Researcher: The target is a stress-response A/B barrel domain-containing protein.

Target sequence: MIRHIVPFRLKHGKGTPEEAGFLAALAKLAEIPGVLNLQVLPQISRKNDFDYGVSMEFASNADYQAYNDHPDHVAFVQGRWLPEVAAFLEIDFILDWGVADTAQPVTINPEG

Starting minibinder: SEFERTVRRIIEDFIRQLREAIRRFARAMRRAREEGSARAEADAVQTFIRMVLYAIRRFLRQLQRAIEEELAAQQ

Backbone model:
Amino acid sequence: MIRHIVPFRLKHGKGTPEEAGFLAALAKLAEIPGVLNLQVLPQISRKNDFDYGVSMEFASNADYQAYNDHPDHVAFVQGRWLPEVAAFLEIDFILDWGVADTAQPVTINPEG
Amino acid sequence: SEFERTVRRIIEDFIRQLREAIRRFARAMRRAREEGSARAEADAVQTFIRMVLYAIRRFLRQLQRAIEEELAAQQ
Repeated sequence: MIRHIVPFRLKHGKGTPEEAGFLAALAKLAEIPGVLNLQVLPQISRKNDFDYGVSMEFASNADYQAYNDHPDHVAFVQGRWLPEVAAFLEIDFILDWGVADTAQPVTINPEG
Repeated sequence: SEFERTVRRIIEDFIRQLREAIRRFARAMRRAREEGSARAEADAVQTFIRMVLYAIRRFLRQLQRAIEEELAAQQ
């Protein structure tokens, strides 16, 4: 399972109708087949200048690629994302990575 | 061949995207100049460059996938 996360900042001012329209259009990407758990969320850390983030999940890389190629996604990217987003960062995670929970550190003797 | 048809479709889609980017650029630049807005002109240029780069990246990804599939089919 893949988690796709994109913090972003818009060219639109906060609280404007243009911002609300963009966020509503972004939220409609949830209707594309294979998109799971789409959320549009405010970004609140003071350590960066992004205003929002969008997150979604895909069961497989094939579903993620189908999303990227979907006509509604391509139209949204070219019609809204590219003209209206000032900055963004794409962050993709693998959710089923087999890292165990924290275990006690193993003591290492440098001299046997 | 199926590979040739796939590559032709990828090229046609890329050209269509470039034509759309050009149309949107021309419209945005016309509006910006009618308004006398240097910021809107800069935004139109930036958007055009972003749309072209997006189309190029998409073209290359689709072409790489088609070539890899063709090579796998020759086993």

All structures and binding effects here are computed, not measured.

The first variant changes helix 2: M to S at position 51, Y to I at 54, R to N at 61 and R to A at 65. What happens?

Modeller: Predicted binding is far weaker. In the starting binder, M51 and Y54 rest against target Q78 and L82, Y54 also reaches V77, and R65 bonds with target Q65 and D69. The variant has no reliable pose, so lost packing and charge pairing are only plausible causes.

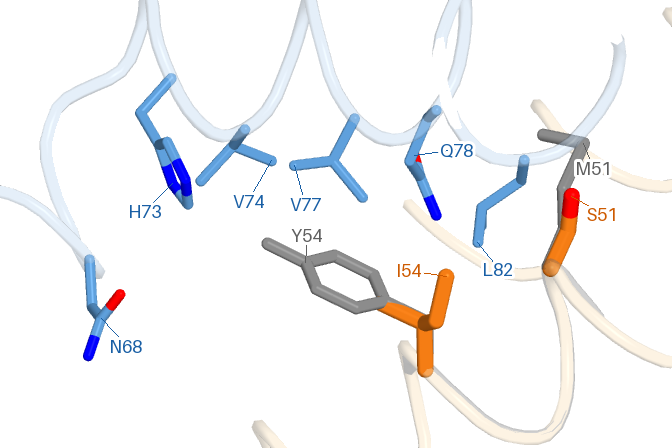
Y to I at 54 and M to S at 51, overlaid on the earlier pose, with old side chains gray, new ones orange and target residues, including V77, Q78 and L82, blue. Each close-up shows one of several predicted models, with close polar atoms joined by dashes; the text goes by what most predictions agree on, which may be fewer bonds.

Researcher: What about E to N at position 20, in helix 1, with I to E at 49, in helix 2?

Modeller: It ranks better and becomes the incumbent. Neither position holds a steady contact before or after, so the benefit may be indirect. Binder Q17 gains a hydrogen bond to target Q78, while binder R65 loses one to target Q65.

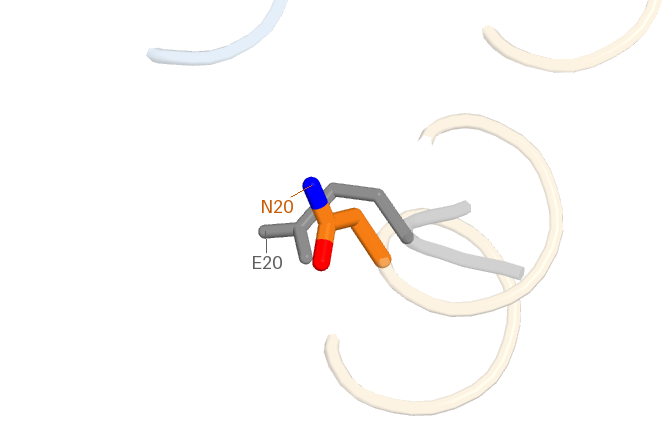
E to N at 20, with no target residue near enough to draw.

Researcher: And Q to S at position 46 with A to T at 55, both in helix 2?

Modeller: Predicted affinity falls. The shorter serine loses the glutamine's hydrogen bond to target K11. New bonds from binder T55 to target Q78 and binder T47 to K11 apparently do not compensate.

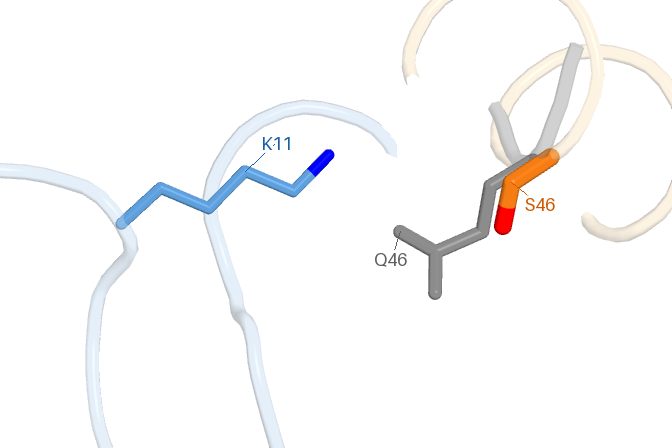
Q to S at 46, beside target K11.

Researcher: How does R to Q at position 24, in helix 1, fare with A to G at 55 and R to N at 58?

Modeller: It ranks far worse. Position 24 loses its hydrogen bond to the target's G79 backbone, and position 58 its salt bridge to target D69, though both keep their packing. Glycine may also destabilize helix 2.

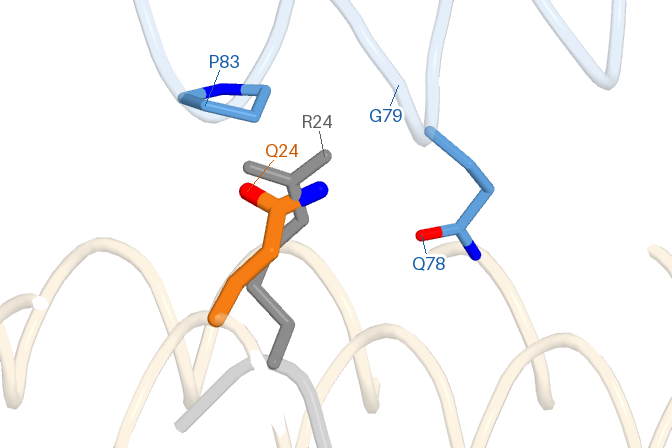
R to Q at 24, near target Q78, G79 and P83.

Researcher: Suppose M to Y at position 51 accompanies A to T at 55?

Modeller: That is expected to reduce affinity sharply. Tyrosine lies against target Q78 and L82 as methionine does, and position 55 still only grazes Q78. However, binder R50 loses its hold on L82, and binder Q46 its bond to target K11. The bulky ring may disturb its neighbours' fit.

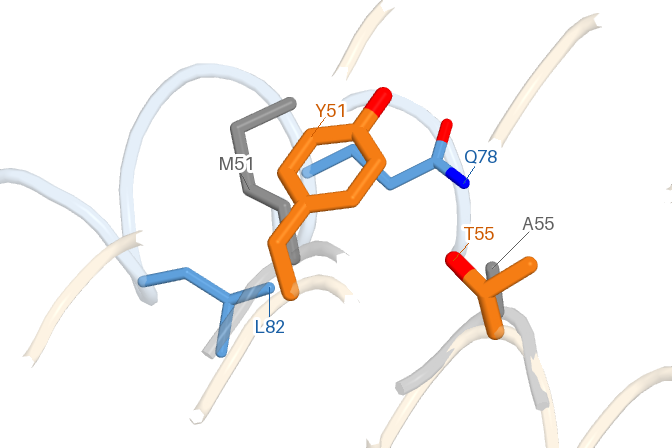
M to Y at 51 and A to T at 55, with target Q78 and L82.

Researcher: What of R to M at position 24, T to V at 47 and Y to W at 54?

Modeller: Predicted binding is much weaker. Valine keeps threonine's contact with target P83, and tryptophan adds target V74. But methionine loses arginine's bond to target G79 and only brushes the surface, while binder Q46 and R50 also lose contacts. No single substitution can be blamed.

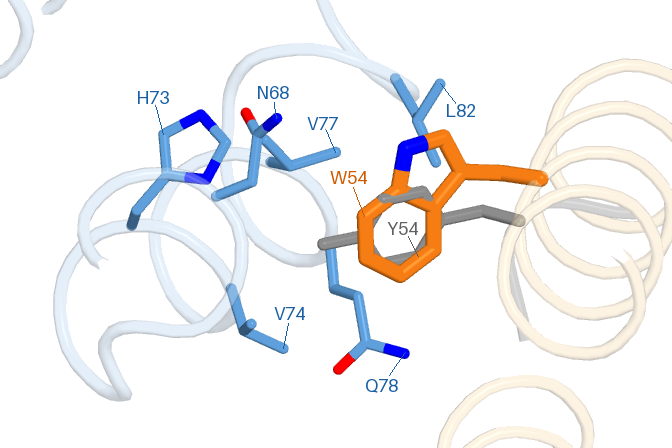
Y to W at 54, among target V74, V77, Q78 and L82.

Researcher: Take T to L at position 47, Y to V at 54, R to N at 61 and R to Y at 65.

Modeller: The variant ranks far worse and cannot be placed with confidence. It gives up the ring covering target V77, Q78 and L82, and an arginine paired with target D69; either loss could matter.

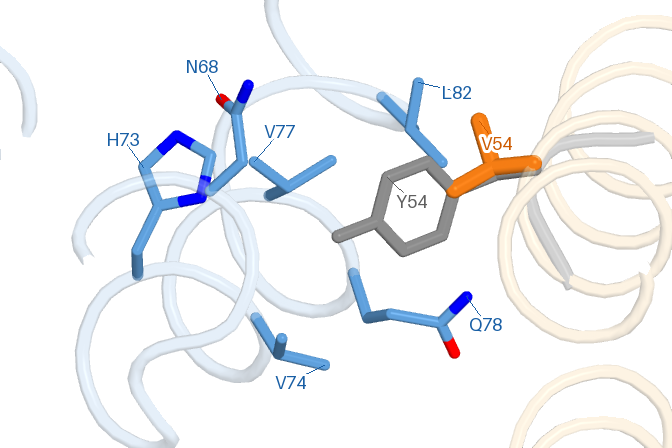
Y to V at 54, overlaid on the earlier pose near target V77, Q78 and L82.

Researcher: How about Q to K at position 17, A to I at 55, R to Q at 61 and R to G at 65?

Modeller: Predicted affinity falls steeply. Lysine meets target V74 instead of bonding to Q78, isoleucine still only skims Q78, and position 61 loses a marginal contact. Glycine removes a salt bridge to target D69 and may loosen the helix.

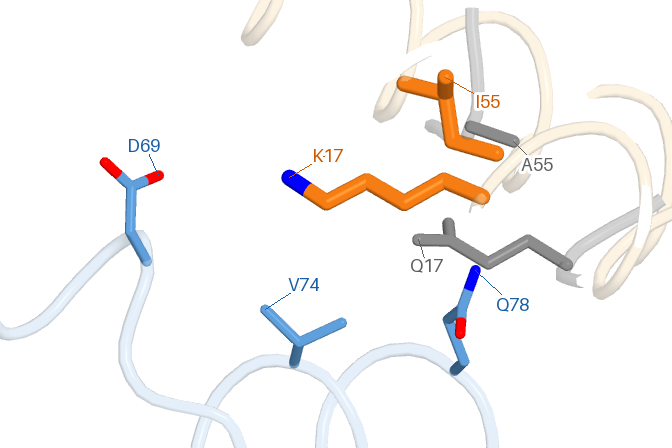
Q to K at 17 and A to I at 55, with target D69, V74 and Q78.

Researcher: And R to Q at position 24, T to Y at 47 and R to K at 65?

Modeller: Predicted binding is far weaker, with no dependable pose. In the incumbent, R24 and T47 both lean on target P83. Tyrosine might be too large there, but contacts cannot settle that.

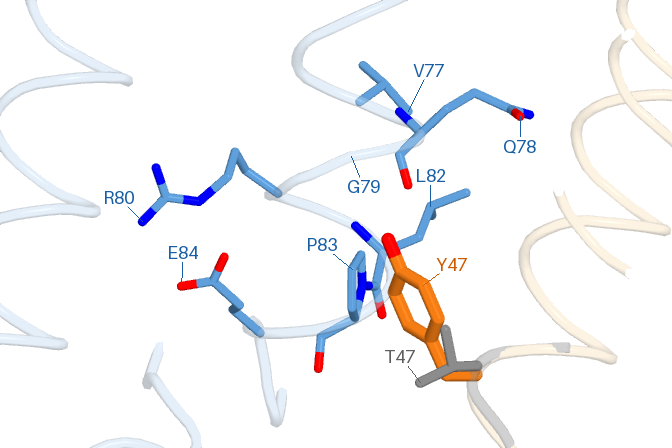
T to Y at 47, overlaid on the earlier pose near target L82 and P83.

Researcher: What follows from Q to L at position 17, R to N at 50 and R to L at 61?

Modeller: It ranks worse. Binder R50, in helix 2, hydrogen-bonds to the backbone of target L82, V85 and A86, whereas the shorter asparagine scarcely reaches L82. That seems the likeliest cost, since binder L17 stays against target Q78 and position 61 has little contact to lose.

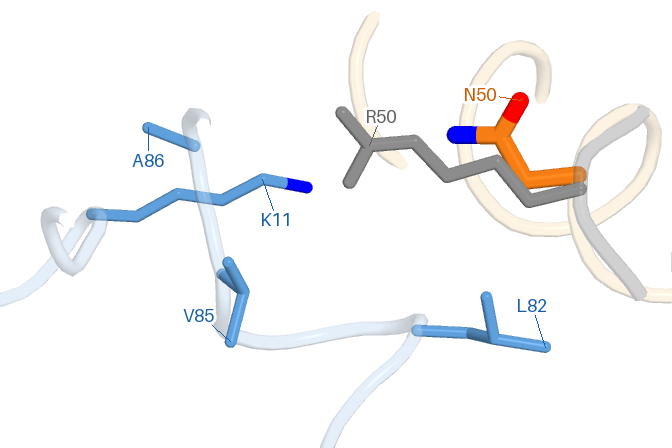
R to N at 50, beside target K11, L82, V85 and A86.

Researcher: Consider Q to L at position 17, R to M at 24 and M to F at 51.

Modeller: These are expected to reduce affinity greatly. They remove side chains that hydrogen-bond to target Q78 and G79, and put a rigid ring where methionine meets Q78 and L82. No trustworthy pose emerges, so the cause stays uncertain.

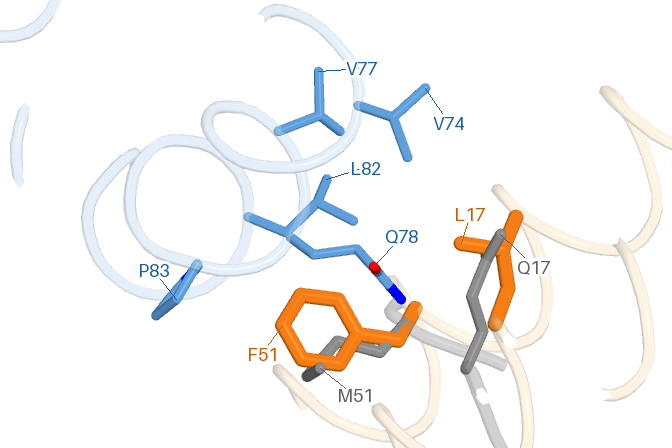
M to F at 51 and Q to L at 17, near target V74, Q78 and L82.

Researcher: What about D to E at position 13, Q to L at 17, T to V at 47 and Y to W at 54?

Modeller: Predicted affinity rises, making this the incumbent. Tryptophan keeps tyrosine's contacts and extends to target V74. Leucine rests on target Q78 without glutamine's hydrogen bond, valine stays against target P83, and glutamate, in helix 1, just grazes V74. Binder R65 also regains its bond to target Q65. Broader nonpolar packing may help, but the same valine and tryptophan appear in an earlier losing variant, so their companions matter.

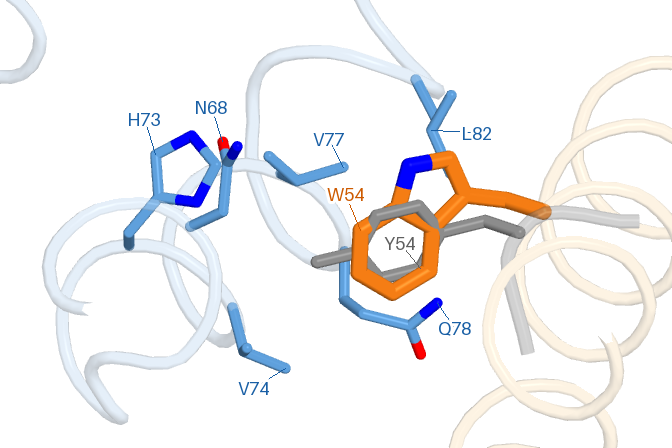
Y to W at 54, with target V74, V77, Q78 and L82.

Researcher: On that background, how do R to M at position 24 and L to I at 71 fare?

Modeller: They rank far worse. Methionine retains arginine's contact with target P83, and position 71, in helix 2, has no steady contact either way. Yet the pose shifts, and hydrogen bonds to target K11 and Q65 disappear. The local contacts do not explain why.

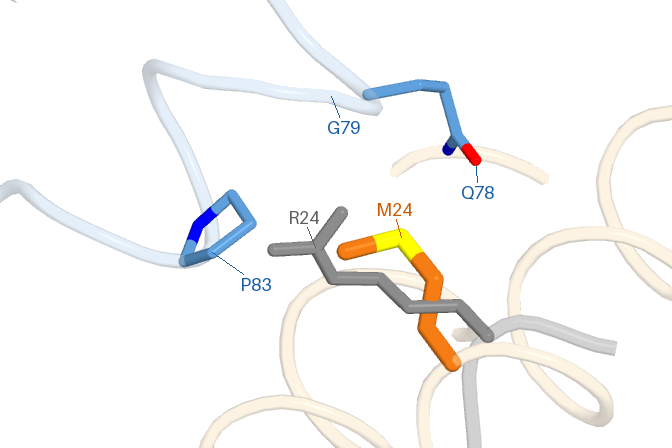
R to M at 24, near target Q78, G79 and P83.

Researcher: And E to F at position 13, R to N at 24, D to E at 43 and V to I at 47?

Modeller: Predicted binding is much weaker. Phenylalanine gains packing against target V74, glutamate preserves the salt bridge to target K11, and isoleucine still meets target P83. However, position 24 loses P83, binder W54 loses target Q78, and binder R58 loses its bond to the target's N68 backbone. These losses may outweigh the gains.

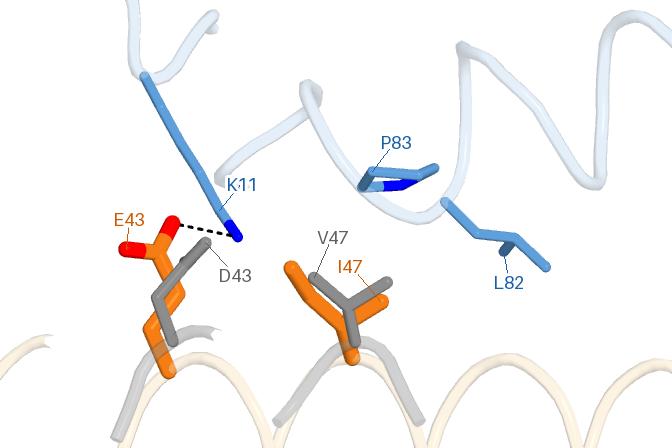
V to I at 47 and D to E at 43, with target K11, L82 and P83.

Researcher: What happens with R to M at position 24, M to S at 51 and A to S at 55?

Modeller: This combination is expected to enhance affinity, and it becomes the incumbent. Contacts gather around target Q78: binder M24 moves there from target P83, S51 replaces methionine's packing with a hydrogen bond, and S55 comes into light contact. Binder N20 and the L17 backbone also bond to Q78, although binder Q46 releases target K11. Both M24 and S51 occur in losing variants, so perhaps they suit each other, with the small serine making room around Q78.

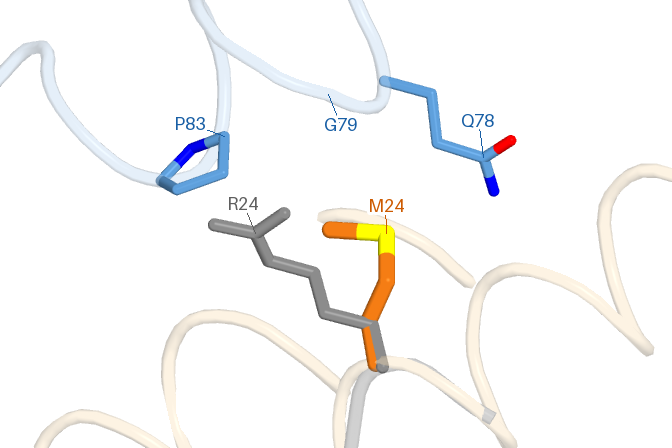
R to M at 24, beside target Q78, G79 and P83.

Researcher: Take R to A at position 39, S to I at 51, R to L at 58 and Q to L at 62, all in helix 2.

Modeller: Predicted affinity falls. Packing replaces polar bonds at three sites: position 51 loses its bond to target Q78, 58 its bonds to target N68 and D69, and 62 its bond to D69. Position 39 has no steady contact. Nonpolar side chains probably leave those target groups poorly satisfied.

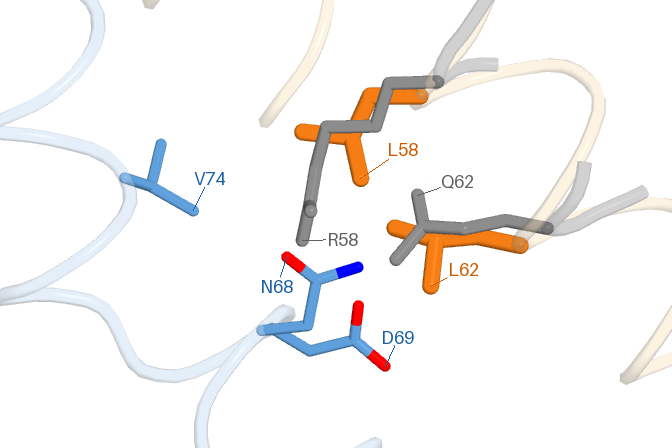
R to L at 58 and Q to L at 62, near target N68, D69 and V74.

Researcher: How about L to M at position 17, A to R at 21 and W to Q at 54?

Modeller: It ranks far worse, and no convincing pose forms. Glutamine probably cannot replace tryptophan's broad cover of target V74, V77, Q78 and L82. Arginine might also crowd Q78, which the helix 1 alanine already brushes.

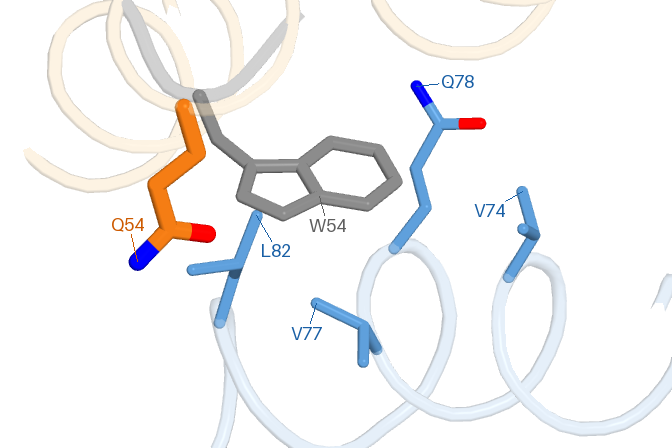
W to Q at 54, overlaid on the earlier pose near target V74, V77, Q78 and L82.

Researcher: Which design is best overall?

Modeller: The incumbent, which ranks far better than the start and has a confidently predicted interface. It carries N20 and E49, then E13, L17, V47 and W54, then M24, S51 and S55.

Its sequence: SEFERTVRRIIEEFIRLLRNAIRMFARAMRRAREEGSARAEADAVQVFERSVLWSIRRFLRQLQRAIEEELAAQQ

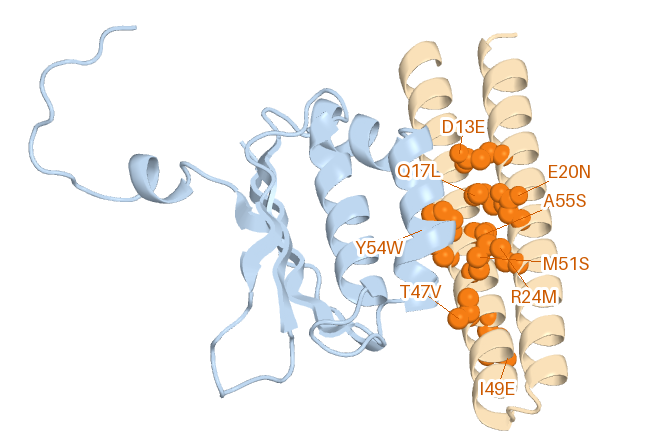
The final complex, with the target pale blue, the binder pale orange and side chains that differ from the start as orange spheres.

Researcher: What does this target want from a binder?

Modeller: Substitutions always come in groups here, so individual preferences are inferences. The predictions favor a large aromatic at binder position 54, covering target V74, V77, Q78 and L82, with leucine at 17 and a compact residue at 47 against target P83. Around Q78, they favor hydrogen-bonding N20 and S51 together with M24 and a small residue at 55.

They also favor keeping the binder's polar anchors: an acid at 43 for target K11, arginine at 50 for the target backbone at L82 and V85 despite K11's nearby positive charge, and R58, Q62 and R65 around target D69.

The predictions argue against smaller nonaromatic residues at 54, rings at 47 or 51, and stripping D69 of polar partners. Replacing binder R24 is risky too: it ranks better only as methionine alongside serines at 51 and 55.